# Mutations in a minibinder against YedF

The target was the bacterial sulfurtransferase-like selenium metabolism protein YedF.

Target sequence: MKQNVFLVVSTDAMGKEEEIGKIVIKNFFETIKATKGIPHTIFFLNAGVKLTTVNKEMISILKEIESMGAEIYSCGTCLEYYNLESKLMVGHRGASTQVVEAFDEFKKVIWV

Starting binder: SLSVKELLDRQEAVMTKPESKELQKVYREIMEENFKDAEDVRRRYHIFWEMKFEFKRKGGSVEEFKKAFEKVVKAQ

A model of the two together, with the target as the first chain:
């Protein structure tokens, strides 16, 4: 457990190349799971909320990470924007203030 | 899966500022008193962050925060 790490996930594909970017973000979370170096909190916003709602493969991976003790949240405003409020399959609704206030409390805030 | 105690221990451990620690202690007391399932605690943690932000902005006593927070989370 990376107790002092707050991970922000602002995309469903890492980098500007969507196809490879979706592979990279999946491998990123699989590596977190395999190494057990899970962040204390993982906060999804923007297009990243698709990973907790509609991407079945990622939902499965994130459920395992949550079971290992990660707190998983998805931005409520972003869920509303995508009409995904009722589609959250892993984690819980989060408040945008959690991200900004994390700058003051967590030793590492990492944005991907 | 985590117990309520384990979850709250982890949530509390990240707080570094004295005011945040004080409010986190109140949050913990209310959650332990009212909920036995970690899912109920996880579902309500965003409310704590929102109300802590408002408390810092407006000011007030810790007792005022406790009463307001308890009322909101019990209405959920």
């Amino acid at each position: 457990m990376k107790q002092n790490v707050f991970l922000v996930v602002s995309t469903d594909a890492m980098g500007k190349e969507e196809e490879i970017g979706k592979i990279v973000i999946k491998n990123f979370f699989e590596t977190i799971k395999a190494t057990k170096g899970i962040p204390h909190t993982i906060f999804f916003l923007n297009a990243g909320v698709k990973l907790t709602t509609v991407n079945k493969e990622m939902i499965s991976i994130l459920k395992e990470i949550e079971s290992m003790g990660a707190e998983i949240y998805s931005c409520g405003t972003c869920l509303e924007y995508y009409n995904l409020e009722s589609k959250l399959m892993v984690g819980h609704r989060g408040a945008s203030t959690q991200v900004v206030e994390a700058f003051d409390e967590f030793k590492k805030v990492i944005w991907v | 899966s985590l117990s309520v105690k384990e979850l709250l221990d982890r949530q509390e451990a990240v707080m570094t500022k004295p005011e945040s620690k004080e409010l986190q202690k109140v949050y913990r007391e209310i959650m332990e008193e009212n909920f036995k399932d970690a899912e109920d605690v996880r579902r309500r943690y965003h409310i704590f962050w929102e109300m802590k932000f408002e408390f810092k902005r407006k000011g007030g006593s810790v007792e005022e925060f406790k009463k307001a927070f308890e009322k909101v989370v019990k209405a959920q």

All structures and binding effects described here were computed rather than measured.

## T16N+H46S

Binder loop residue T16 hydrogen-bonded to target D104 and E105, while H46, in helix 3, bonded to the target's R93 backbone and lay against G94 and A95. T16N+H46S was predicted to benefit binding and became the current lead. N16 kept only the backbone bond to E105. S46 retained the R93 bond, added one to target Q98 and touched Y73, suggesting that a small hydroxyl suited this site, although neither mutation was tested alone.

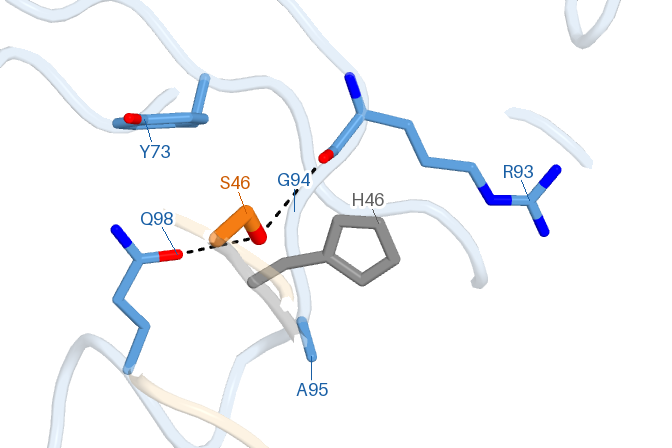
H46S beside target Y73, R93, G94, A95 and Q98, with the old side chain gray, the new one orange and the target's residues blue. Here and below, any dashes link polar atoms that lie close in one sampled model; the text follows the consensus of the predictions, so the two can differ.

## Q11H+K17N+S20Y

Binder Q11, in helix 1, hydrogen-bonded to target E71, while loop residue K17 and helix 2 residue S20 bonded to target E105. Q11H+K17N+S20Y likely made a far poorer binder than the current lead. The mutant could not be placed reliably, perhaps because tyrosine was too bulky to replace serine.

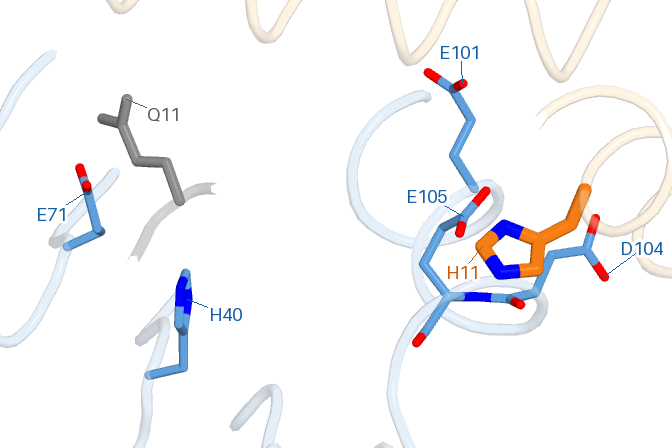
Q11H, overlaid on the earlier pose, with target H40 and E71.

## K56N

Binder K56, in helix 3, formed a salt bridge with target E105. Predicted affinity was maintained with K56N, which was not carried forward. N56 made no lasting contact, but binder K52 took up a bridge to E105, plausibly compensating.

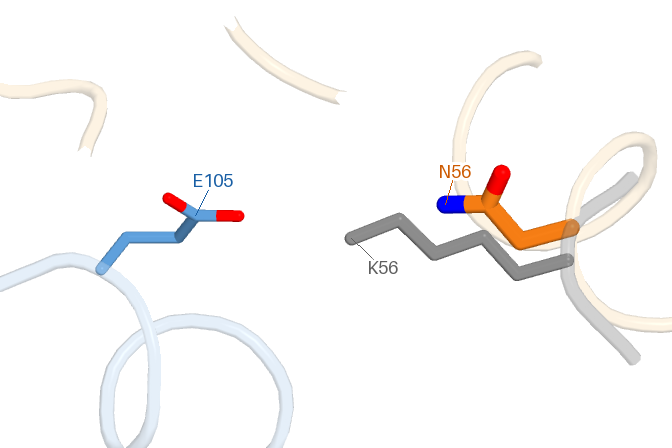
K56N with target E105.

## S1A+K52A

The binder's N-terminal S1 grazed target S67, and K52, in helix 3, paired with target E101. S1A+K52A seemed to leave modelled affinity lower. Neither alanine held a contact, and although binder K56 picked up E101, contacts elsewhere were lost, including binder W49 with target F106. Removing a positive charge beside this acidic helix was a plausible cause.

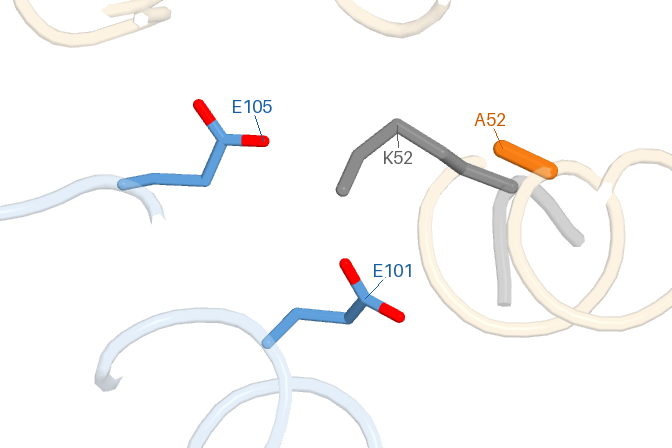
K52A with target E101 and E105.

## F53H

Binder F53, in helix 3, rested against target T97 and E101. F53H was predicted to be beneficial and joined the current lead. Histidine preserved that packing and hydrogen-bonded to E101 through its side chain, so a polar ring probably suited the carboxylate better. Nearby, binder K52 gained a bridge to target E105, and binder K56 switched from E105 to E101.

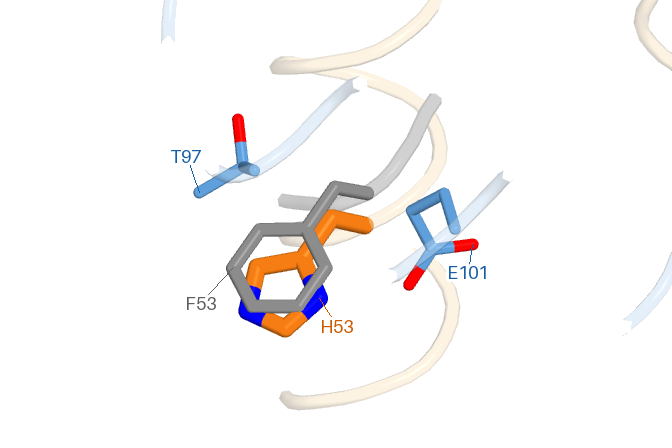
F53H with target T97 and E101.

## R42V

Binder R42, in helix 3, lay against target H92 and made a backbone hydrogen bond to Y73. R42V likely gave a far poorer binder than the current lead. No reliable binding mode emerged, leaving no contacts to explain the loss.

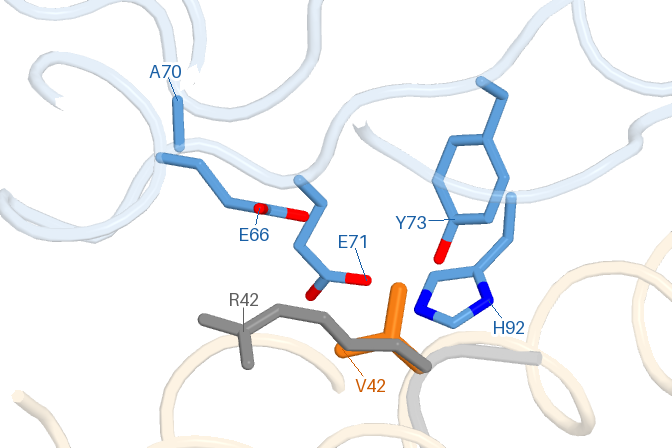
R42V, overlaid on the earlier pose, with target E71, Y73 and H92.

## E32L+R42V+E50V

Binder E32, in helix 2, had no stable target contact; in helix 3, R42 met target Y73 and H92, and E50 touched target A95. The E32L+R42V+E50V mutant's predicted affinity increased, making it the current lead. V42 kept the backbone bond and nestled against both target rings, V50 met target T97, and L32 stayed unengaged. Because R42V alone had fared badly, the gain apparently depended on one or both companions, perhaps through removing negative charge from a binder facing an acidic surface.

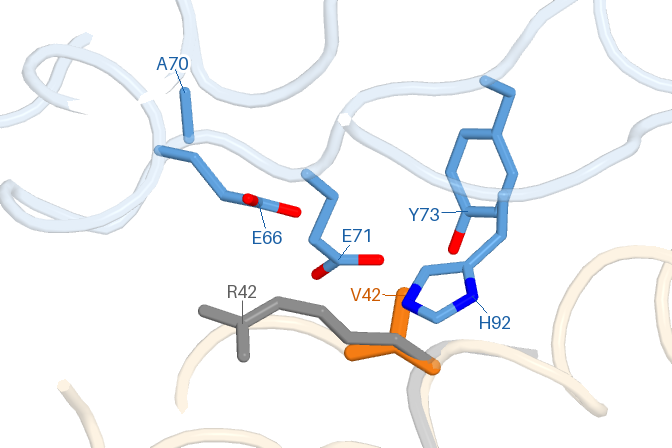
R42V with target E71, Y73 and H92.

## R10I+E39F

Binder R10, in helix 1, hydrogen-bonded to the target backbone at H40 and G69, and E39, in helix 3, bonded to target H92. R10I+E39F appeared to leave computed affinity far lower. No convincing complex formed, possibly because neither new side chain could supply those hydrogen bonds.

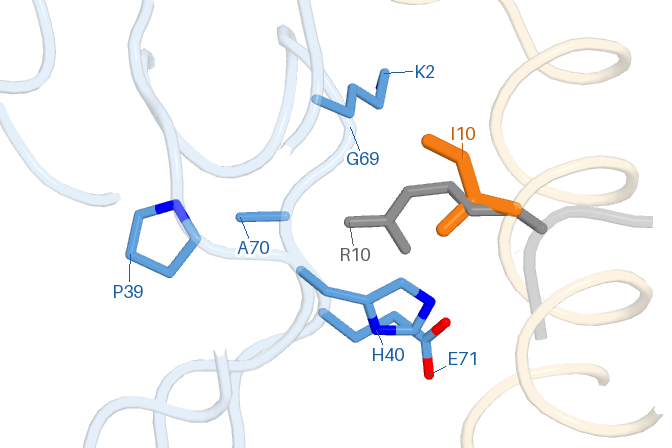
R10I, overlaid on the earlier pose, with target H40, G69 and E71.

## R44L+V50R+H53Y

In binder helix 3, R44 had no persistent contact, V50 touched target T97, and H53 engaged target T97 and E101. R44L+V50R+H53Y was predicted to be detrimental relative to the current lead. R50 only brushed T97, and Y53 kept the packing without the E101 hydrogen bond. Either loss could have contributed.

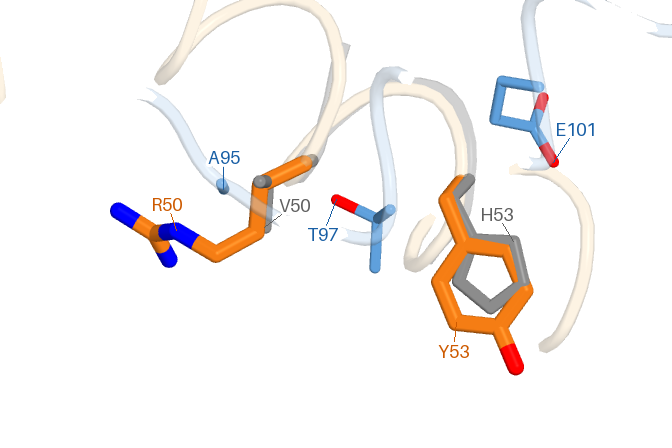
H53Y and V50R with target A95, T97 and E101.

## R10M+Y45V

Binder R10 bonded to target H40 and G69, whereas Y45, in helix 3, only skimmed target E71 and Y73. R10M+Y45V was expected to make a much poorer binder. Its placement was uncertain, consistent with a need for arginine's hydrogen-bond donors, though Y45V may also have mattered.

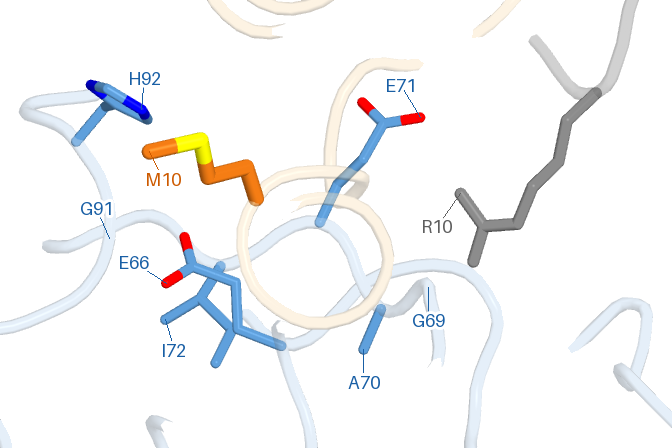
R10M, overlaid on the earlier pose, with target G69, A70 and E71.

## V62A

Binder V62, in helix 4, made no sustained contact with the target. The V62A mutant's predicted affinity decreased. A62 made none either, so the interface offered no explanation; the smaller side chain may have loosened the binder's own fold.

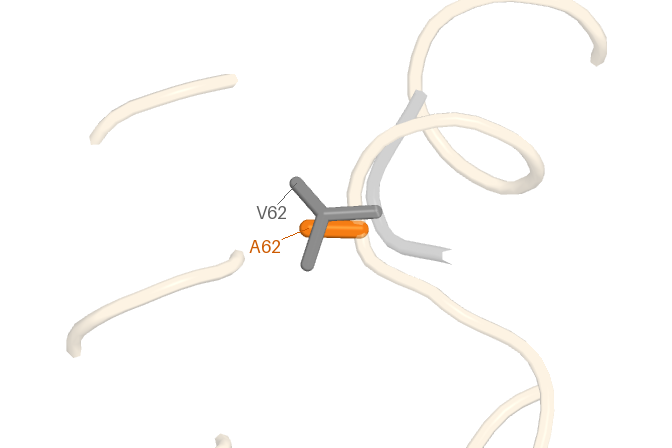
V62A, with no target residue close enough to draw.

## L7S+R43Q

Binder L7, in helix 1, leaned on target E71, and R43, in helix 3, on target H92. L7S+R43Q seemed to leave modelled affinity much lower. Both contacts became marginal, and binder K17 and W49 lost packing against target E105 and A102, respectively. Weakening two supports together may have unsettled the wider interface.

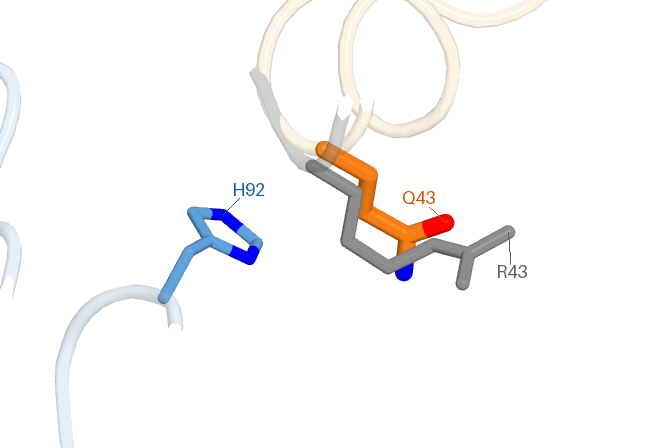
R43Q with target H92.

## S46A

Binder S46 by then hydrogen-bonded to target Q98 and the A95 backbone. S46A was predicted to be detrimental to binding. Alanine touched Q98 but made neither bond, which suggested that the hydroxyl mattered beyond serine's small size.

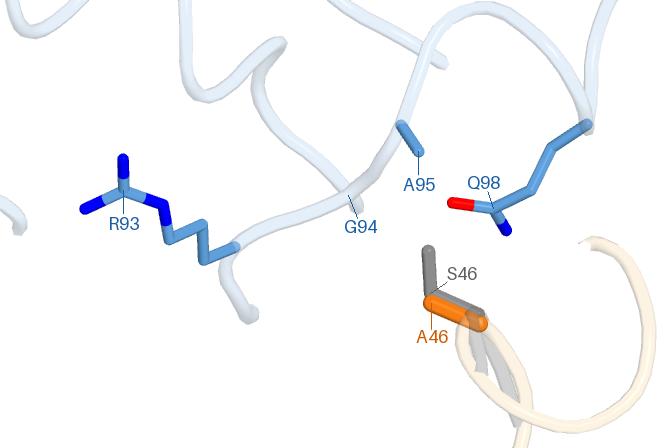
S46A with target A95 and Q98.

## M15P

Binder M15, in the loop after helix 1, lay against target E105. M15P likely produced a far poorer binder than the current lead. Proline scarcely reached E105, and binder K17 lost its backbone bond and packing there, despite gaining a salt bridge to target D104. Proline's rigid backbone probably distorted the loop.

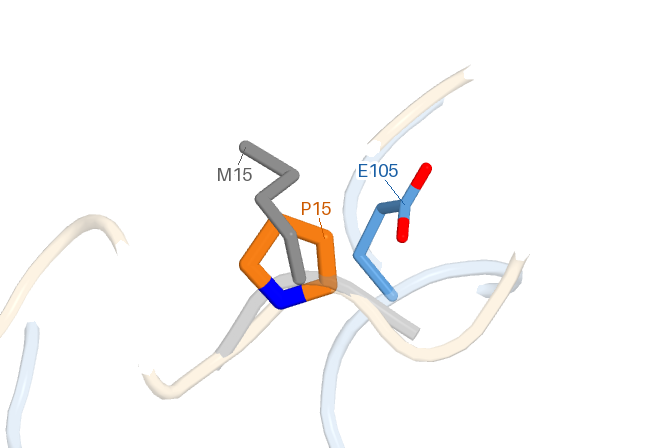
M15P with target E105.

## L7V+E39H

Binder L7 touched target E71, while binder E39 both contacted and hydrogen-bonded to target H92. Computed affinity increased for L7V+E39H, which became the current lead. V7 only grazed E71, H39 lay against H92 without the hydrogen bond, and binder L2 regained contact with target G69. Packing between the histidine rings may have helped, but the two mutations were not separated. Close contact at position 7 appeared dispensable here.

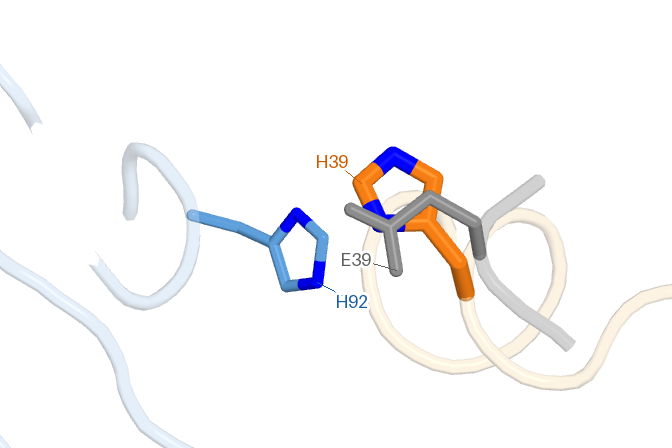
E39H with target H92.

## Q11D+V14M+Y45F

In binder helix 1, Q11 bonded to target E71 and V14 sat among target H40, E105 and F106; binder Y45 remained peripheral. Q11D+V14M+Y45F appeared to leave predicted affinity far lower. The mutant had no dependable placement. Aspartate may have repelled E71, or methionine may have overfilled the valine's site.

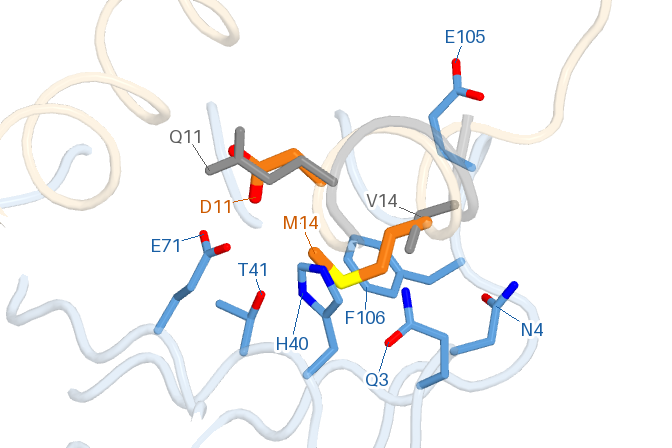
V14M and Q11D, overlaid on the earlier pose, with target H40, E71, E105 and F106.

## V7A+R10Q+K56R

Binder V7 brushed target E71, R10 bonded to target Q3, H40 and G69, and K56 paired with target E101. V7A+R10Q+K56R was predicted to be strongly detrimental. A7 remained marginal, Q10 traded Q3 for target K2 and E71, and R56 added a bridge to target D104. However, binder V14 and K17 lost packing against target E105, as did binder W49 against A102. The new polar contacts apparently did not offset these losses.

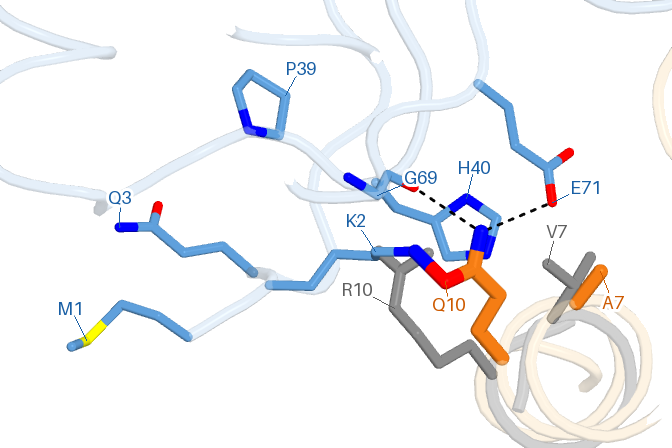
R10Q and V7A with target K2, Q3, H40, G69 and E71.

## The final design and the target's preferences

The best design was the L7V+E39H mutant, which carried L7V+T16N+E32L+E39H+R42V+H46S+E50V+F53H in all and was predicted to bind far better than the starting binder.

Final binder: SLSVKEVLDRQEAVMNKPESKELQKVYREIMLENFKDAHDVVRRYSIFWVMKHEFKRKGGSVEEFKKAFEKVVKAQ

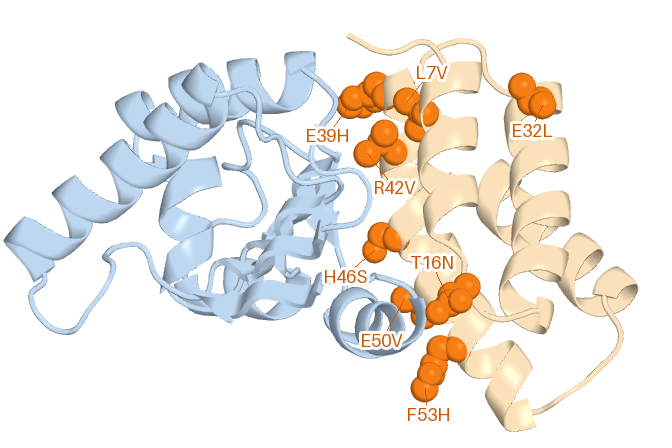
The final complex, with the target pale blue, the binder pale orange and the mutated side chains as orange spheres.

The predictions favored an interface carried by two parts of the binder. In helix 1, arginine at 10 bonded to target Q3, H40 and G69, neutral glutamine at 11 to target E71, and compact valine at 14 fitted against target H40 and F106. The adjoining binder residues 15 to 17 and S20 held target E105.

In helix 3, the predictions favored H39, V42 and R43 around target H92, although V42 was favorable only in the company of E32L+E50V. They also favored a small hydroxyl at 46 for target A95 and Q98, a compact hydrophobe at 50 for target T97, and a hydrogen-bonding ring at 53 for target E101. Binder W49, never mutated, spanned target Q98 to F106, and K52 supplied positive charge to target E101 and E105.

Single mutations argued against proline at 15, losing the hydroxyl at 46 and trimming V62. Combined mutations argued, less directly, against replacing R10 or K52, placing an acid at 11, or adding bulk at 14 or 20.